Interviewer: What is the target, and where does the binder sit?

Designer: It is a nuclear transport factor 2 family protein from an unclassified Novosphingobium. A 92-residue minibinder is modelled against one of its strands and the neighbouring helices. All structures and changes in binding here are computed, with no measurement to confirm them.

Interviewer: The target sequence is: MEPGGNEPEAAMVPEFRDHPAYDETAQANRKILTDALDALLEGREDAFWAIFDPEVTFHEASCLPYGGAHVGLEATKKAYAFLCEHFSKMRSVMEAVLASRDVVMIYQTITFEAADTGKSGTLPVAELFRLRDGKVIEWRAHYFDACMVAEALRG

The starting binder is: MSKLKERILDALEFMAPDLSEEEQEELADAILKFIREELHKPIATFHLNDDEDPRTLRVFPDPHNPDHAVLTLKSKNKGVFDRVIVDIKNLD

Predicted structure:
Amino acid sequence: MEPGGNEPEAAMVPEFRDHPAYDETAQANRKILTDALDALLEGREDAFWAIFDPEVTFHEASCLPYGGAHVGLEATKKAYAFLCEHFSKMRSVMEAVLASRDVVMIYQTITFEAADTGKSGTLPVAELFRLRDGKVIEWRAHYFDACMVAEALRG
Amino acid sequence: MSKLKERILDALEFMAPDLSEEEQEELADAILKFIREELHKPIATFHLNDDEDPRTLRVFPDPHNPDHAVLTLKSKNKGVFDRVIVDIKNLD
């Protein structure tokens, strides 16, 4: 019983490095994302949503009230609005905004205050944005400690 | 002091504790005036002087809750972004 002889050769294994064309696309995606985040901070939420594909998926840690996979732009907007309801104060310290190929990653330290309990916490959060043709098709939050956030929200 | 002003001062202490009490009071009064007199957009913008890291404070209605104003503070050079919700249901 042998594999079909289609083992990848060394030349067929993708080299994980930015090619100049990927670098240009990655930098364009980075700017799209950072401009949209600026719009959000300026109260132009419609401009923020404008960079999202209608079939975007938004993913949050399952232990959180707004957790799970939210499929489509309308579900994503609802999940985001629900997320915002839980926090009266939020500080983001953006440590890095990194782009490679079709992905932009924001690595940040978040300090929050929970709206209902008044409890605070500080944790690293990384957010992945995957783009296609300049539109976000996947948005995923990675919490260093989602349990801390869940505990603060519960009381 | 009005309850709304107290909430604004609490937000400022979170966002910009480096401002003196006098500076926070003056800024809070300006924010309060904008909130009470806001009949339609535009967004209120306040520039906090800091030679090393200028910061821009914005005040706008919460698109998710008409009883809230959103205060944001963006640092130019340090990558710090703050967002605080202020309850404005009672303008008292």

How do they meet?

Designer: Binder residues 79 to 85, mostly its fourth strand, pair backbone to backbone with target S88 to M94. Binder F60, T72, K74 and F81 gather around target L41, while F14 lies against target K89 to R91.

Interviewer: The first trial makes binder mutations R58A, H64T and R83L. What happens?

Designer: It scores below the start, which remains the running best. On the second strand, alanine gives up R58's salt bridge to target E42. Loop residue 64 loses its hydrogen bond to target E45, and L83 keeps the backbone bond to target M90 but no longer rests on target C84. Any of these losses could contribute.

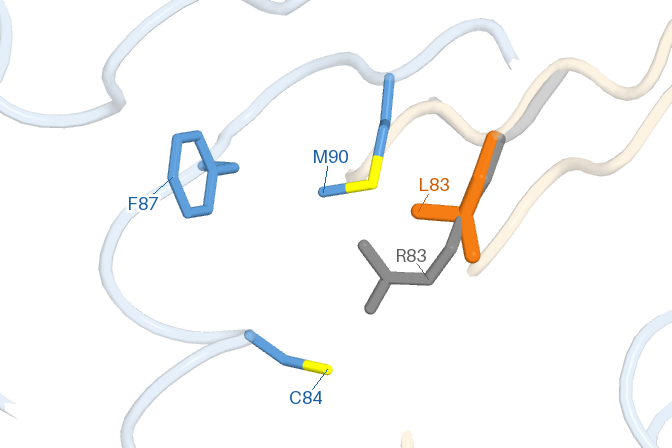
R83L is shown near target C84, F87 and M90, with the old side chain gray, the new one orange and target residues blue. These views use one predicted model apiece and draw its polar contacts as dashes; only those that persist from model to model count as bonds in the text.

Interviewer: What about G79N, V80E and D82S?

Designer: Predicted affinity increases, and all three carry forward into the running best. N79, in the loop before the fourth strand, keeps the backbone bond to target M94 and adds packing against it. E80 lies against target R91 and V93, as valine did, while S82 still touches R91 but loses aspartate's salt bridge. Glutamate may compensate by keeping a negative charge near that arginine, though no single mutation can be credited.

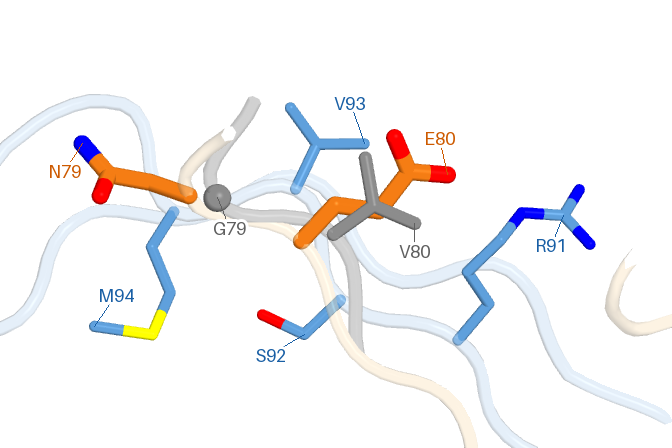
V80E and G79N are shown beside target R91, S92, V93 and M94.

Interviewer: And M15Q, K74I and F81Y?

Designer: That scores far below the running best. On the third strand, I74 still touches target L41 but cannot form a salt bridge with target D38, which pairs with binder K76 instead. Y81 trades target L37 for M90, and its hydroxyl may sit poorly in these largely nonpolar surroundings. Loop residue Q15 only grazes target R91.

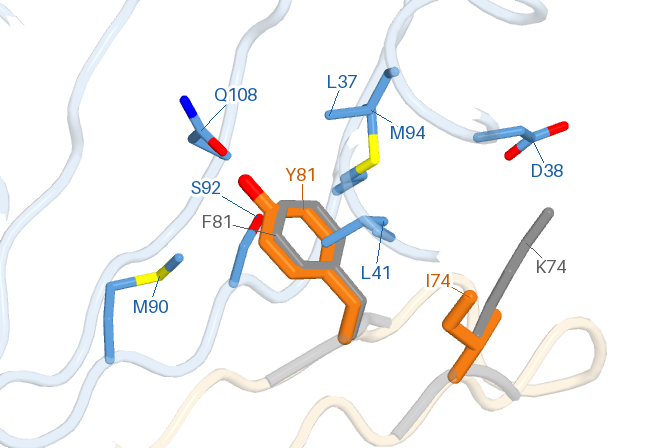
F81Y and K74I appear with target residues including L37, D38, L41 and M90.

Interviewer: How do N79L, V84Q and I85T fare?

Designer: Predicted affinity decreases sharply. The three positions keep their respective contacts with target M94, K89 and S88, while binder H64 shifts its packing from target E45 to C84. The contacts do not explain so large a drop.

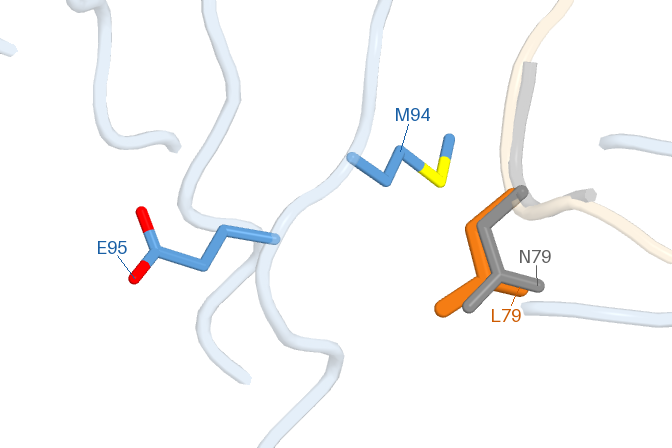
N79L is shown beside target M94 and E95.

Interviewer: What comes of N79D, R83N and V84P?

Designer: The variant scores far below the running best and cannot be placed reliably on the target. Previously, N79 and R83 made backbone bonds to target M94 and M90, and V84 rested on target K89. Proline lacks an amide hydrogen and restricts the backbone, so it may distort the pairing strand.

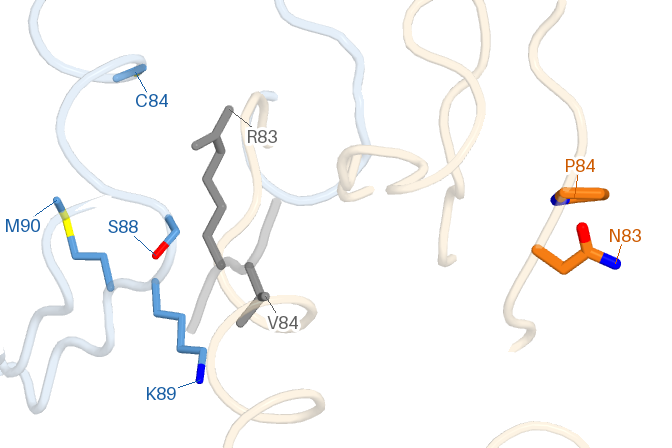
R83N and V84P are laid onto the earlier design's pose, near target C84, S88, K89 and M90.

Interviewer: And H64E, F81Y and R83N?

Designer: There is a large decrease in predicted affinity, and the binding arrangement is uncertain. H64 had a hydrogen bond to target E45, which glutamate might repel. F81Y and R83N both alter the pairing strand, and both appear in earlier losing trials, though never alone.

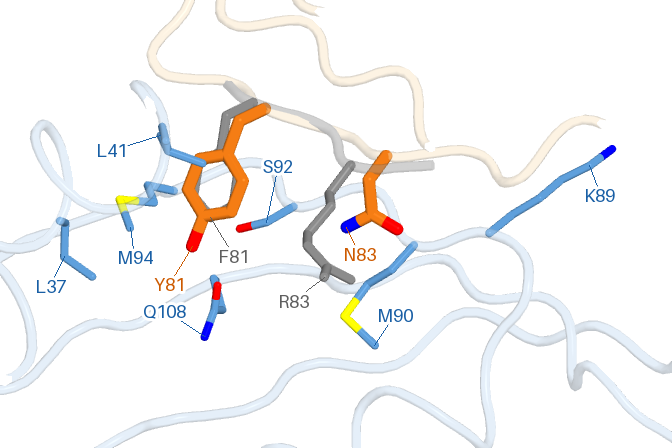
F81Y and R83N appear with target residues including L41, M90, S92 and M94.

Interviewer: What do D10F, R58Y and F60W do?

Designer: Together they score far below the running best. Two salt bridges disappear, from D10 in the first helix to target K89 and from R58 to target E42, although Y58 still touches E42. On the second strand, F60 covered target L41, E42 and G43, whereas tryptophan contacts only G43. These rings seem poor replacements for matched charges and a close fit.

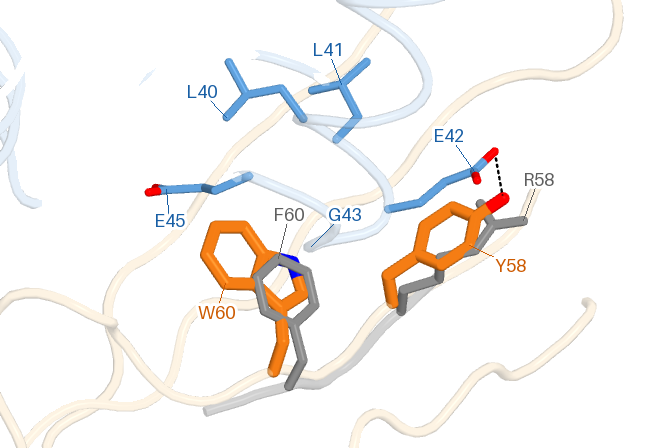
F60W and R58Y are shown near target L40 to G43 and E45.

Interviewer: How about D10Y, S82A and R83H?

Designer: Predicted affinity decreases greatly, with no dependable model of the complex. Tyrosine removes the charge that paired with target K89, and the other mutations alter strand residues beside target R91 and M90. Which matters most is unclear.

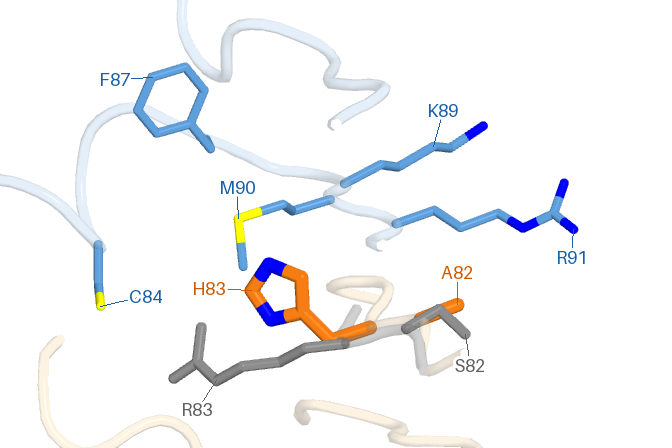
R83H and S82A appear beside target C84, F87 and K89 to R91.

Interviewer: What happens with F60D, T72S and E80P?

Designer: This trial scores far below the running best, and its new contacts cannot be trusted. Aspartate puts a negative charge where a ring lay against target E42. On the third strand, serine trims a threonine that touched target L41 and hydrogen-bonded to its backbone. Proline enters the pairing strand opposite target R91 and V93. Each is plausibly harmful.

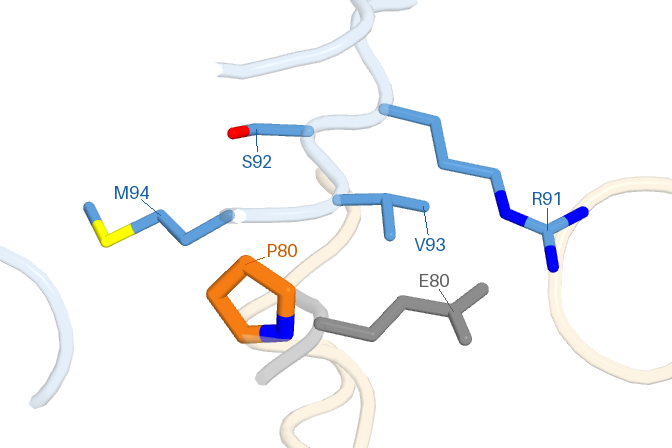
E80P is shown with target R91, S92, V93 and M94.

Interviewer: And F14Y, P54K and N79G?

Designer: They bring a steep decrease in predicted affinity. In the first helix, Y14 keeps its contact with target K89 and its backbone hydrogen bond to R91, but stops packing against target M90, R91 and T111. G79 retains only its backbone bond to target M94, and binder F81 loses target L37. Loop position 54 has no consistent contact either way, so reduced packing is a likely explanation.

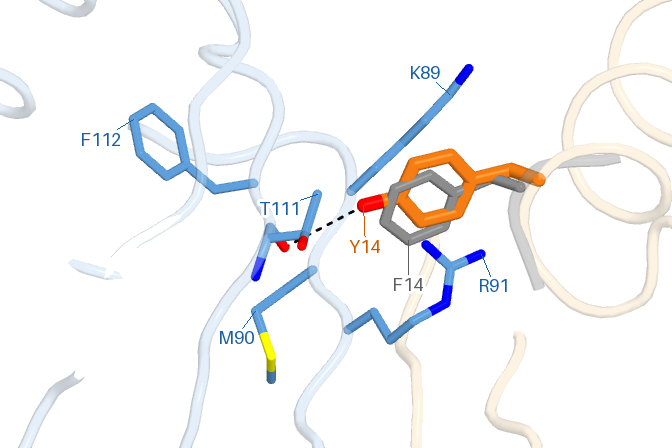
F14Y appears near target K89 to R91, T111 and F112.

Interviewer: Where do R58N, P63Y and V84W land?

Designer: They score far below the running best, without a reliable placement. Asparagine removes the positive charge facing target E42. Bulky rings replace a loop proline that brushed target E45 and a valine that rested on target K89, and may be hard to accommodate.

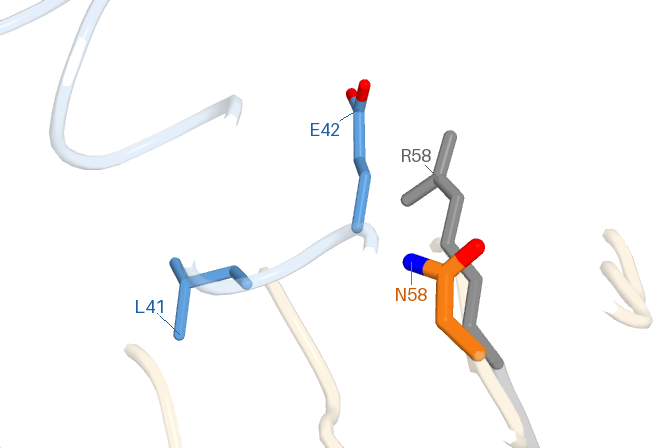
R58N is shown beside target L41 and E42.

Interviewer: What about H64M, N79M and R83E?

Designer: Predicted affinity decreases markedly, and the pose is unresolved. Methionine cannot reproduce H64's hydrogen bond to target E45. The other mutations change the side chain against target M94 and reverse a charge on the pairing strand, but their separate effects are unknown.

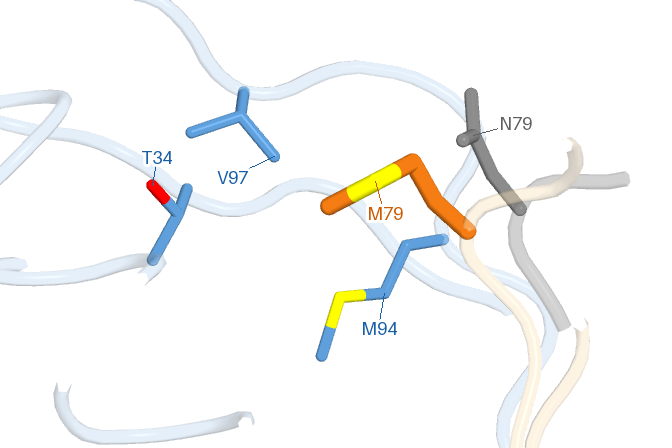
N79M appears with target T34, M94 and V97.

Interviewer: How do binder mutations K41E, P42S and L91D fare?

Designer: The variant scores far above the running best and replaces it. All three sit in loops, with no lasting target contact before or after. Nearby, binder I43 gains packing against target G43, while H64 loses its packing against target E45. Those shifts hardly explain the size of the gain. Removing proline might let the loop settle differently, or the added negative charge might help, but both ideas are conjecture.

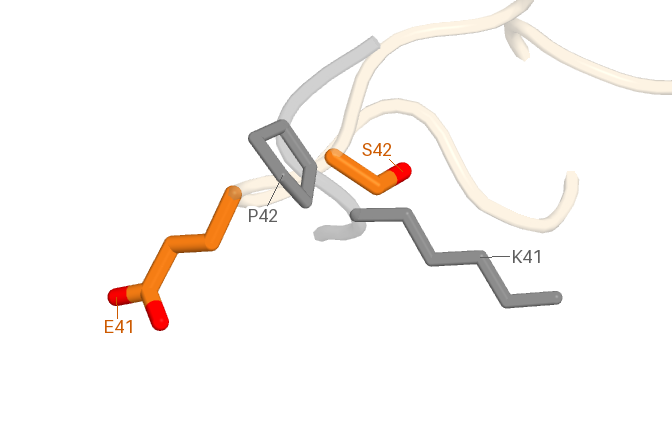
K41E and P42S are shown with the old binder laid onto the new pose and no target residue close enough to draw.

Interviewer: What follows from D10Y, K74M and E80V?

Designer: Predicted affinity decreases. In the running best, these positions form salt bridges with target K89, D38 and R91, respectively, and all are lost. Y10 still hydrogen-bonds to and touches target K89, M74 rests on target L41, and V80 on target R91 and V93. That suggests keeping contact does not fully replace charge pairing.

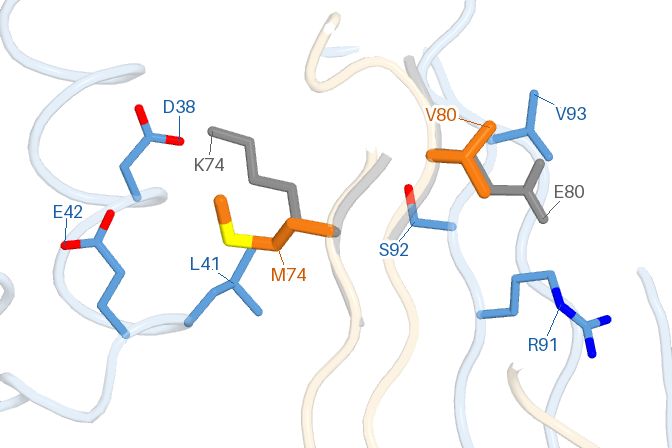
E80V and K74M appear with target residues including D38, L41, R91 and V93.

Interviewer: And D10T, K74M and R83E?

Designer: That scores below the running best. T10 scarcely reaches target K89, and M74 touches target D38 and L41 without a salt bridge. E83 keeps the backbone bond to target M90, so glutamate there need not break the pairing. Binder I85 gains packing against target S88, but the lost charge pairs may outweigh it.

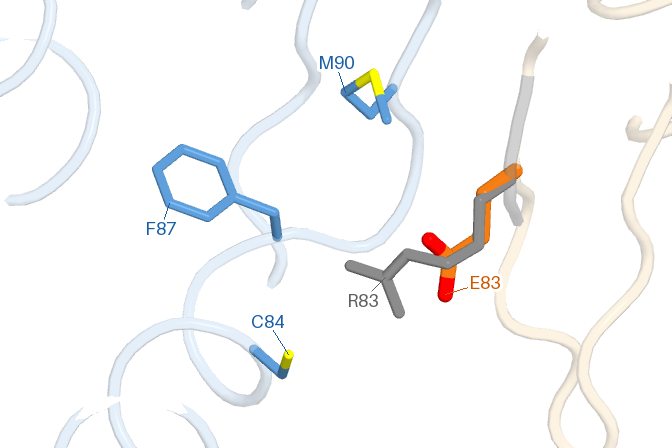
R83E is shown near target C84, F87 and M90.

Interviewer: Which design is best overall?

Designer: The one combining G79N, V80E and D82S with K41E, P42S and L91D. It scores far above the start, and its interface is predicted with confidence.

Its sequence is: MSKLKERILDALEFMAPDLSEEEQEELADAILKFIREELHESIATFHLNDDEDPRTLRVFPDPHNPDHAVLTLKSKNKNEFSRVIVDIKNDD

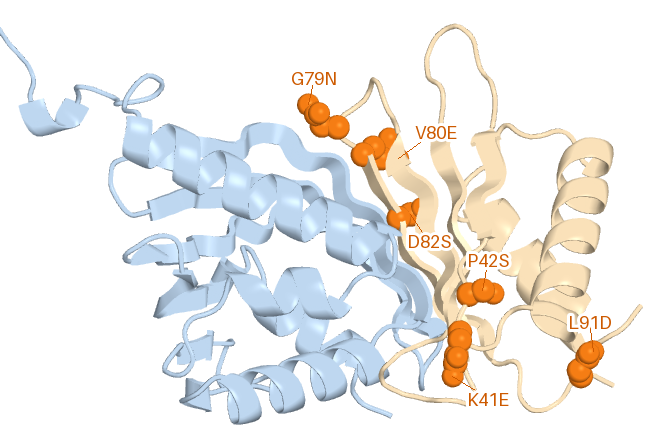
The whole final complex shows the target in pale blue and the binder in pale orange, with side chains that differ from the start as orange spheres.

Interviewer: So what does this target want from a binder?

Designer: The predictions favor a strand whose backbone, at binder positions 79, 81, 83 and 85, pairs with target M94, S92, M90 and S88. Around it they favor phenylalanine at 14 against target K89 to R91 and T111, at 60 against target L41 to G43, and at 81 against target L41 and M94.

They also favor complementary charges: acids at binder 10 and 80 for target K89 and R91, and bases at 58 and 74 near target E42 and D38, although R58 only packs there in the final model. Binder H64 and T72 supply hydrogen bonds to target E45 and the L41 backbone. Loops outside the interface deserve attention too, since the largest predicted gain comes from there.

The predictions discourage proline in the pairing strand, tyrosine or tryptophan in place of those phenylalanines, and neutral replacements for the charges at binder 10, 58 and 74. Because every trial changes several residues together, each preference remains an inference.